User: The target is an acyl carrier protein from Streptomyces.

Target sequence: MSNAQVTGLEQQIQAVLVSAIADDLEVDPQTIDQDARFTDLGLDSAGLIAVSAQVSEELGHEVGTEEFFEHVSVTELARHLAGRTP

Starting nanobody, numbered sequentially along the chain: QVQLQESGGGLVQAGGSLRLSCAVSGSSFSRYFHGWYRQAPGKQREFVASIGRTGKTYYRDSVKGRFTISRDNAKNTVYLQMNSLKPEDTAVYYCNAFGFGSSPSSPLYNYWGQGTQVTVSS

Predicted complex (target, then binder):
Amino acid sequence: MSNAQVTGLEQQIQAVLVSAIADDLEVDPQTIDQDARFTDLGLDSAGLIAVSAQVSEELGHEVGTEEFFEHVSVTELARHLAGRTP
Amino acid sequence: QVQLQESGGGLVQAGGSLRLSCAVSGSSFSRYFHGWYRQAPGKQREFVASIGRTGKTYYRDSVKGRFTISRDNAKNTVYLQMNSLKPEDTAVYYCNAFGFGSSPSSPLYNYWGQGTQVTVSS
Repeated sequence: MSNAQVTGLEQQIQAVLVSAIADDLEVDPQTIDQDARFTDLGLDSAGLIAVSAQVSEELGHEVGTEEFFEHVSVTELARHLAGRTP
Repeated sequence: QVQLQESGGGLVQAGGSLRLSCAVSGSSFSRYFHGWYRQAPGKQREFVASIGRTGKTYYRDSVKGRFTISRDNAKNTVYLQMNSLKPEDTAVYYCNAFGFGSSPSSPLYNYWGQGTQVTVSS
């Protein structure tokens, strides 16, 4: 994979995740620790469902709540999603 | 296949404005995120702005309030309006499109243009 291409895509997916989390928590996106576990950010079960729905809608692709449990931080999940290149 | 062609770069004095355009060819324009990145000599390519399929916009902090990204789905074109330009905005600006296919197992597709030079003189 191309380092520049993966880095750029990862950054865009990070921005989508952070925006959805910040909207749910009603905080400034810049306060979101991208390496913290989603549950440590203050997301409860309802919040994860809402964030999953918002992210899926924005990306046009289902990102289910199970992916948030398998890749437990913004950084880890964004890397996983960006690594699904052809 | 998706092809992207940037235009609108040039030389401008500090405090001035430029509008970049990115013509996107291919059948999937409305499904993709579209964005702008920039790369100054000796530096890594950095994110500038993006607009998602829902119309939500994302900006690098240093350009927030000065740059505006927009898209025209009828023209398959993405724009970056750059106001209050500073010498540190000097870079090659790249148009980007990324998106997943509609299938659950679809890969992530990512496309880049060739770049357009923006030079801001003091």

Model: Every structure and binding outcome here comes from computation, with nothing measured.

User: The first design is F33V+T54A. In the binder, F33 of CDR1 rests against target V16, E58 and L59, while T54 of CDR2 touches target E57 and hydrogen-bonds to E58. What happens?

Model: The pair gives a large predicted loss, and no reliable complex emerges. Removing an aromatic ring and a hydroxyl may loosen the hold around target E58, but their effects can't be separated here.

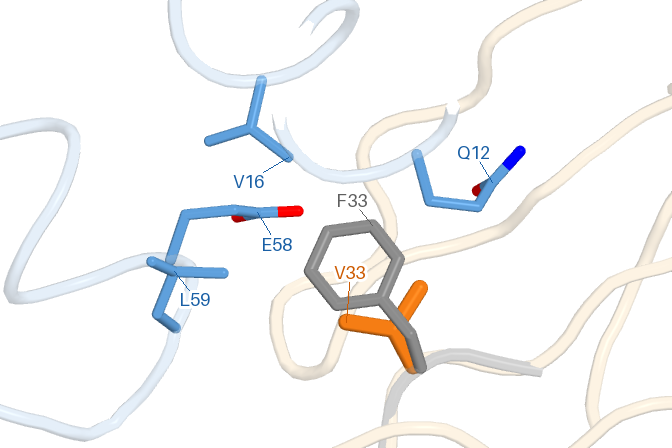
F33V laid onto the starting pose near target V16, E58 and L59, with the old side chain gray, the new one orange and target residues blue. Dashes in these pictures mark polar contacts in a single prediction; the text goes by what most predictions agree on, which may be fewer bonds.

User: What about K56L? This CDR2 lysine hydrogen-bonds to target S19 and forms a salt bridge with D23.

Model: It is predicted to bind far more weakly, with no dependable pose. Leucine has neither a charge nor a side-chain hydrogen-bond donor, so it probably suits this polar, acidic patch poorly.

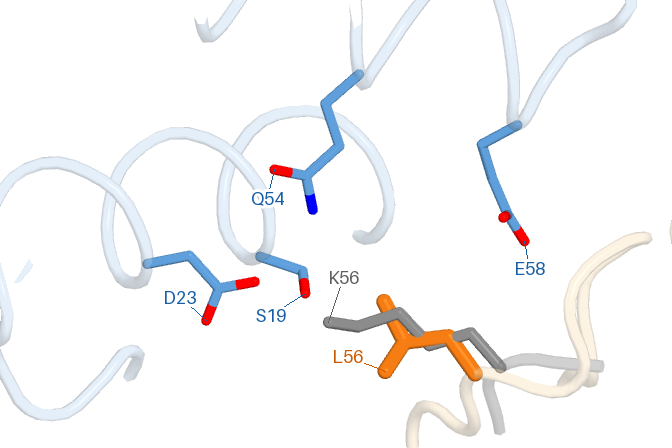
K56L beside target S19, D23 and E58.

User: And R53V+K56L? Besides that lysine, it replaces a CDR2 arginine that hydrogen-bonds to the backbone of target E57 and lies against E58 and G60.

Model: The predicted loss is large and the binder's placement uncertain. K56L does that alone, so this says little about R53V.

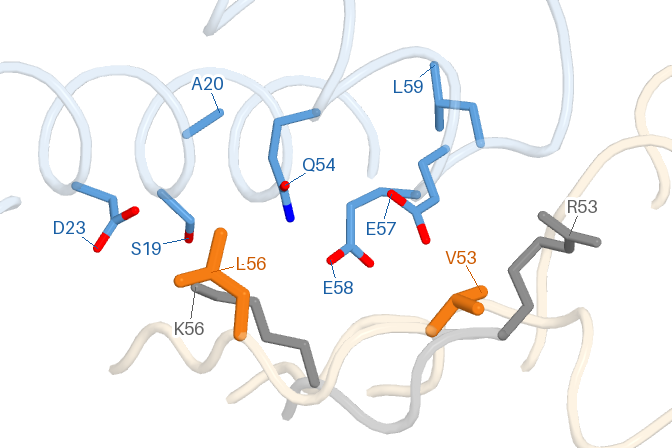
R53V+K56L near target S19, D23, E57 and E58.

User: How does T54A fare alone, replacing the threonine that hydrogen-bonds to target E58?

Model: It is a clear predicted loss, without a trustworthy pose. The hydroxyl probably helps secure the starting arrangement. The loss is smaller than in the first design, suggesting that F33V adds a cost there.

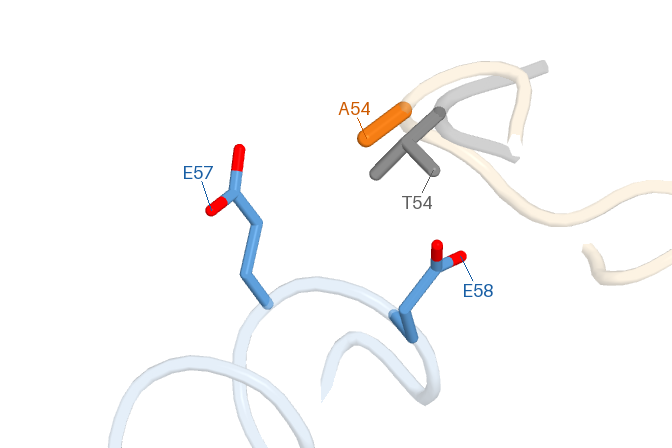
T54A next to target E57 and E58.

User: Next is R53V+N110D, changing the arginine at target E57 and a CDR3 asparagine that touches target L9.

Model: Predicted binding is much weaker, and the complex is poorly defined. Both mutations make the binder more negative, which may be unfavorable against an acidic target, though neither is isolated.

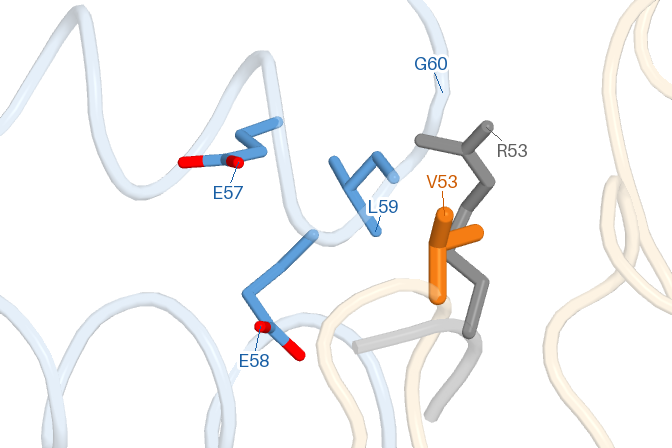
R53V near target E57, E58 and G60.

User: What does F33W+S103G do? Binder F33 sits on target V16, E58 and L59, and S103 in CDR3 only grazes target H61.

Model: This design is predicted to bind more weakly, with no convincing pose. Tryptophan may be too bulky, or glycine may make the loop too flexible.

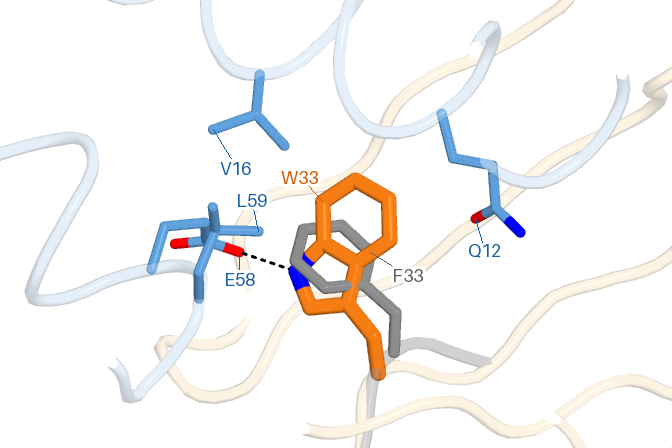
F33W beside target V16, E58 and L59.

User: And L108M? This CDR3 leucine contacts target L9 and A82, and its backbone hydrogen-bonds to that of R84.

Model: The result is a predicted loss, and the binder has no settled position. Methionine is still hydrophobic, but its flexible, unbranched chain may fit this spot less well.

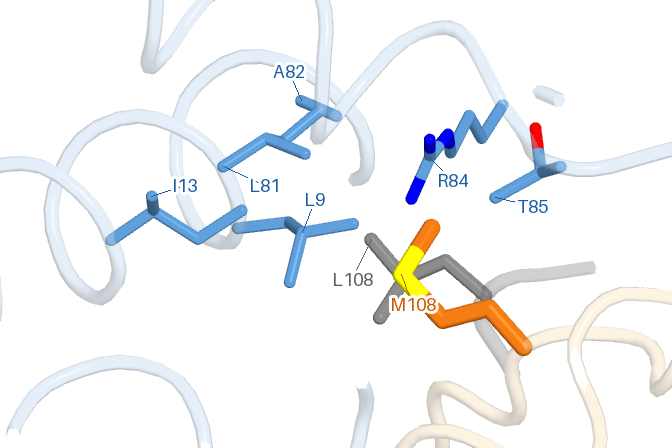
L108M among target L9, A82 and R84.

User: What about Y58V in CDR2? The tyrosine lies across target A15, V16 and S19 and hydrogen-bonds to E58.

Model: It brings a large predicted gain and becomes the incumbent. The pose shifts, placing the valine against target Q11 and Q12. Binder F33 leaves target V16 and E58 and picks up Q12. In the framework, binder Y37 gives up its hydrogen bond to the backbone of target G8 and meets A4 and Q5. The smaller side chain probably lets the whole nanobody settle better, so even a residue rich in contacts can be worth replacing.

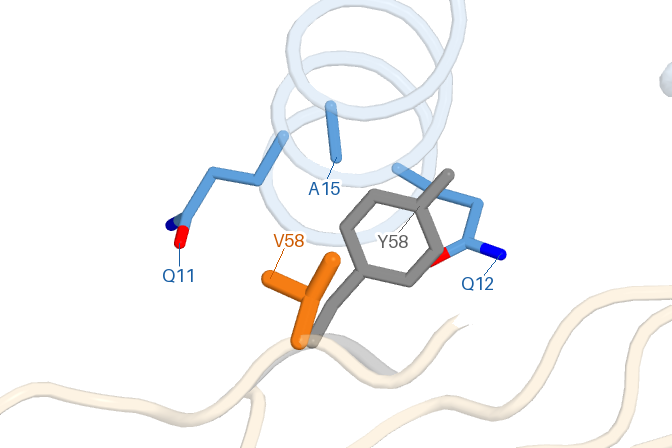
Y58V near target Q11, Q12 and A15, with the old binder laid onto the new pose.

User: On that incumbent, what does F33Y+R53Y do? Binder F33 now touches target Q12 and L59, while R53 contacts target G60 and bonds to the E57 backbone.

Model: A large predicted loss follows, with no reliable pose. An added hydroxyl at binder position 33 or the missing arginine could each disturb the region around target L59.

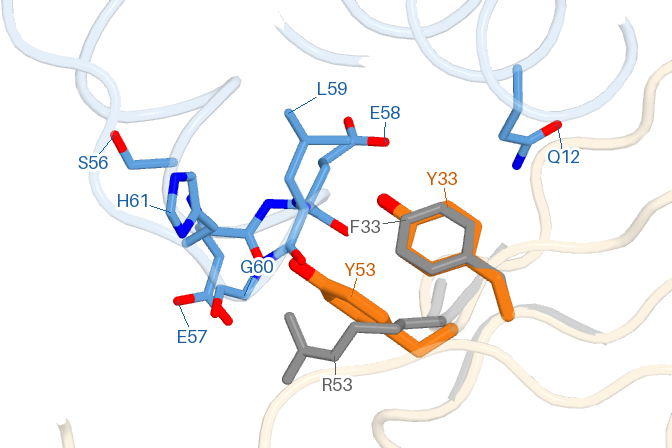
F33Y+R53Y laid onto the incumbent's pose near target Q12, E57, L59 and G60.

User: How about K56Y? The lysine now runs along target V16 and hydrogen-bonds to S19, and its backbone bonds to Q12.

Model: It is predicted to bind much more weakly. Tyrosine keeps the bonds to target Q12 and S19 and adds one to E58, but loses V16. Binder T54 also loses its bond to target E58, and binder R45 leaves target A4. Hydrogen bonding alone seems unable to replace a flexible, positive side chain here.

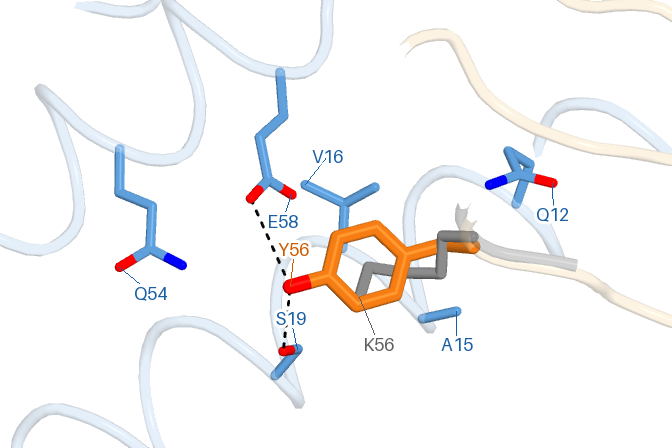
K56Y among target Q12, V16, S19 and E58.

User: Next is T54A+L108T. In the incumbent, T54 hydrogen-bonds to target E58, and L108 rests on target T85 and P86.

Model: Together they give a clear predicted gain, making this the incumbent, with Y58V retained. The alanine still touches target E58, and the new threonine touches P86. Binder R53 gains a hydrogen bond to the target E58 backbone and contact with L59, while binder S102 pairs backbone to backbone with target E62. These additions may outweigh the lost hydroxyl bond, though neither mutation can take the credit alone. T54A is a predicted loss in the starting design, so its effect may depend on the pose or its partner mutation.

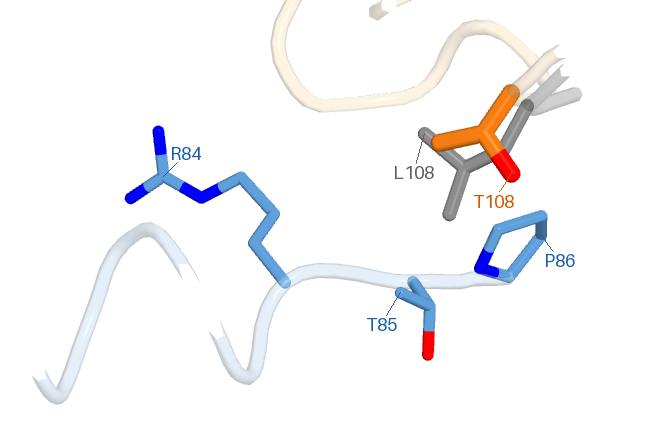
L108T beside target T85 and P86.

User: What does F33Y do alone, where the phenylalanine meets target Q12 and L59?

Model: Predicted binding falls sharply, and the pose becomes uncertain. The only addition is a hydroxyl, which suggests that the site lacks room or a polar partner for it.

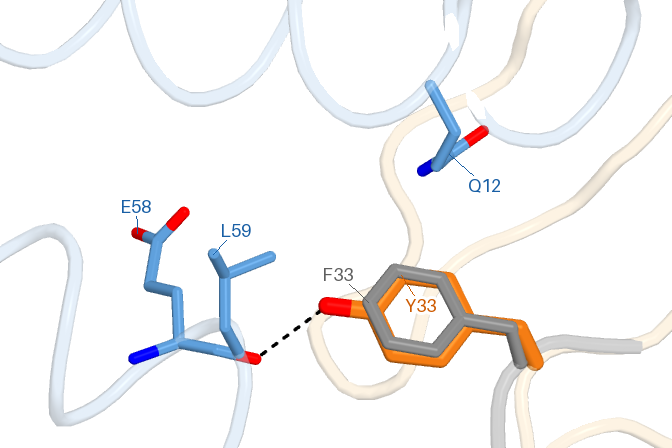
F33Y near target Q12, E58 and L59.

User: And R53Y alone? The arginine bonds to the backbone of target E57 and E58 and lies against L59 and G60.

Model: That is a large predicted loss. Tyrosine merely brushes target E57 and E58. Binder F33 gains target L9, but the salt bridge from binder K56 to target E58 disappears, as does the pairing of binder S102 with target E62. Arginine is well suited to donating hydrogen bonds to backbone carbonyls, and here it probably steadies neighboring contacts too.

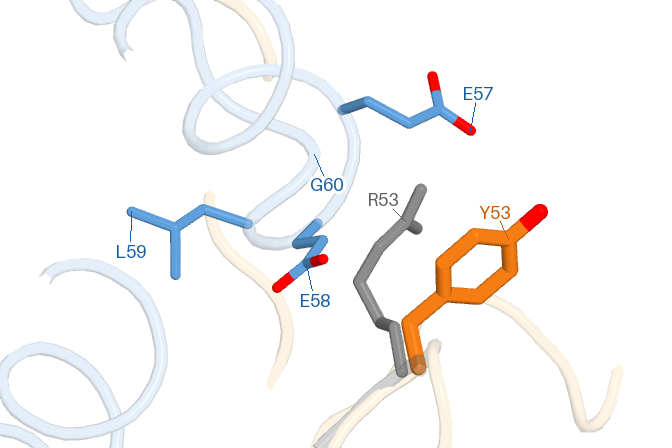
R53Y beside target E57, E58, L59 and G60.

User: What about F33L+S50N? Binder F33 contacts target Q12 and L59, and S50 in CDR2 hydrogen-bonds to the same Q12.

Model: The design is predicted to bind more weakly. Leucine keeps target Q12 but misses L59, and asparagine bonds to the target G8 backbone instead of Q12. Binder R53 loses target L59 and its bond to the E58 backbone, and binder A54 loses target E58. Either mutation could be responsible for this loosening.

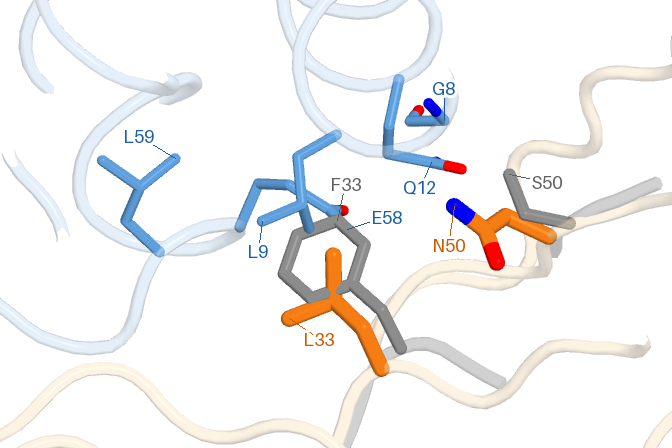
F33L+S50N near target G8, Q12 and L59.

User: How does F33I fare in place of the ring between target Q12 and L59?

Model: The predicted loss is large. Isoleucine touches only target Q12. Binder R53 again loses target L59 and the E58 backbone bond, and binder K56 slips off target V16. Being hydrophobic is apparently insufficient without phenylalanine's reach and flat shape.

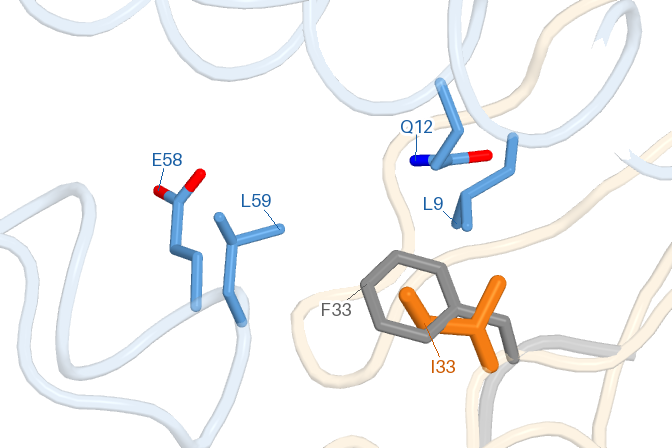
F33I near target Q12, E58 and L59.

User: And S102P, at the CDR3 serine whose backbone pairs with target E62?

Model: Predicted binding is essentially unchanged, so the incumbent stays. Proline keeps the backbone bond. Since it has no amide hydrogen to donate, that bond presumably uses its carbonyl, leaving the side chain relatively unimportant.

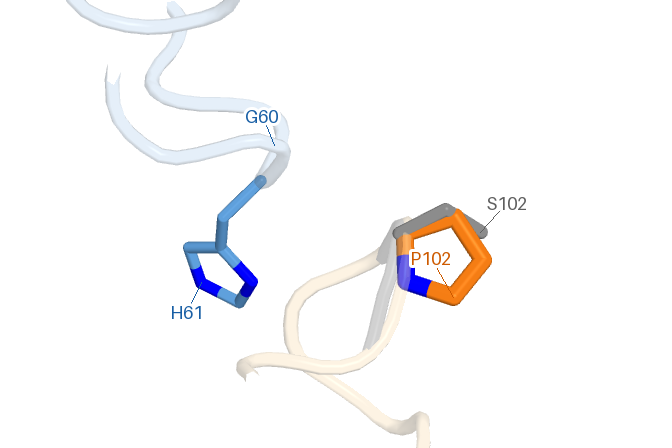
S102P beside target G60 and H61.

User: What does F100L do? This CDR3 phenylalanine nestles among target L9, I13, L59 and H61.

Model: It is predicted to bind far more weakly, with no credible pose. Those residues form a largely hydrophobic pocket, which the smaller leucine probably cannot fill as the ring does.

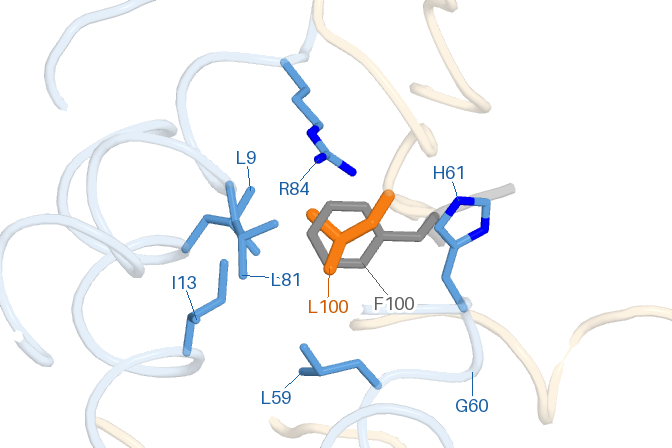
F100L among target L9, I13, L59 and H61.

User: How about P104R, replacing a CDR3 proline that leans on target R84?

Model: There is no appreciable predicted change, and the mutation is not carried forward. Arginine still touches target R84 and forms a salt bridge with E67. It also brings its positive charge close to that of R84, so attraction and repulsion may cancel.

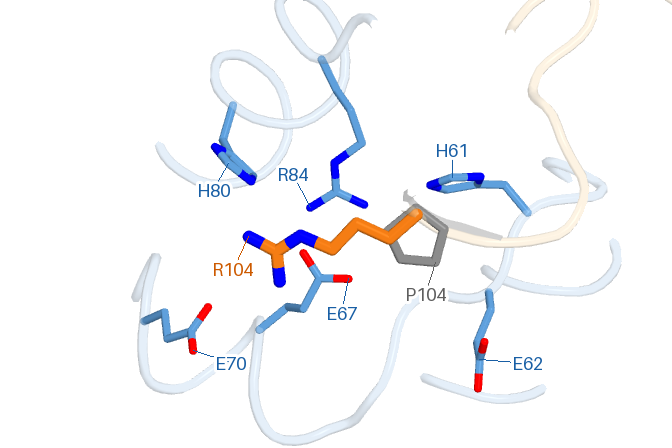
P104R near target E67 and R84.

User: And F33V+K56L? Binder F33 touches target Q12 and L59. Binder K56 lies along target A15 and V16, hydrogen-bonds to Q12 and S19, and forms a salt bridge with E58.

Model: This pair produces a large predicted loss. Valine keeps only target Q12. Leucine preserves the packing and makes backbone hydrogen bonds involving target Q12 and E58, but loses the S19 bond and the salt bridge. Binder R53 also loses target L59 and its E58 backbone bond. Both mutations plausibly contribute, given the other results at these positions.

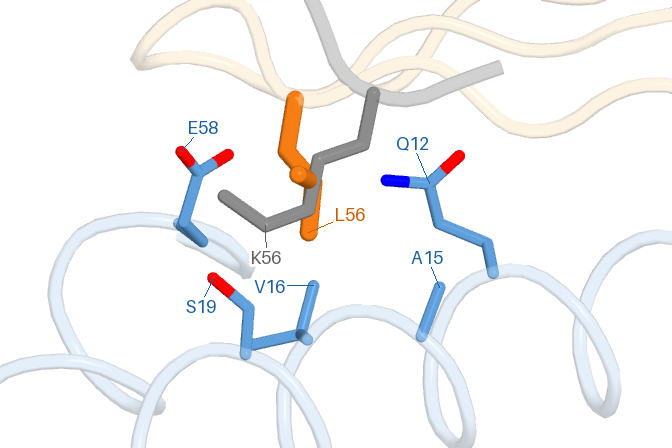
K56L along target A15, V16, S19 and E58.

User: Which design is best overall, and what does this target want from a binder?

Model: The best is T54A+Y58V+L108T, predicted to bind far more tightly than the start, with a confidently modelled interface.

Its sequence is: QVQLQESGGGLVQAGGSLRLSCAVSGSSFSRYFHGWYRQAPGKQREFVASIGRAGKTVYRDSVKGRFTISRDNAKNTVYLQMNSLKPEDTAVYYCNAFGFGSSPSSPTYNYWGQGTQVTVSS

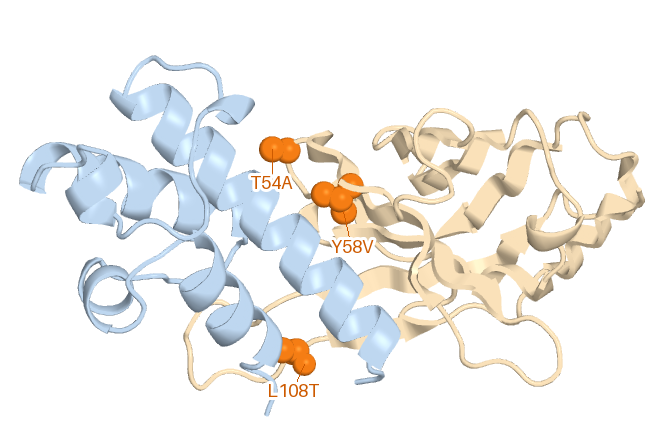
The whole final complex, with the target pale blue, the binder pale orange and the side chains that differ from the start as orange spheres.

The predictions favor phenylalanine at binder positions 33 and 100, the first against target Q12 and L59 and the second in the pocket of L9, I13, L59 and H61. They also favor long, positive side chains in CDR2, with binder R53 bonding to the backbone of target E57 and E58, and binder K56 reaching target S19 and E58.

Around those anchors, the predictions prefer a compact valine to tyrosine at binder position 58, against target Q11 and Q12. In that pose, binder A54 and T108 are favored as a pair. Binder S102 tolerates proline with its backbone bond to target E62 intact, and P104 tolerates arginine, neither with a predicted benefit.

The changes to avoid are shrinking either phenylalanine, adding bulk or a hydroxyl at binder position 33, and replacing binder R53 or K56 with uncharged residues. Every design containing one of them is predicted to bind more weakly.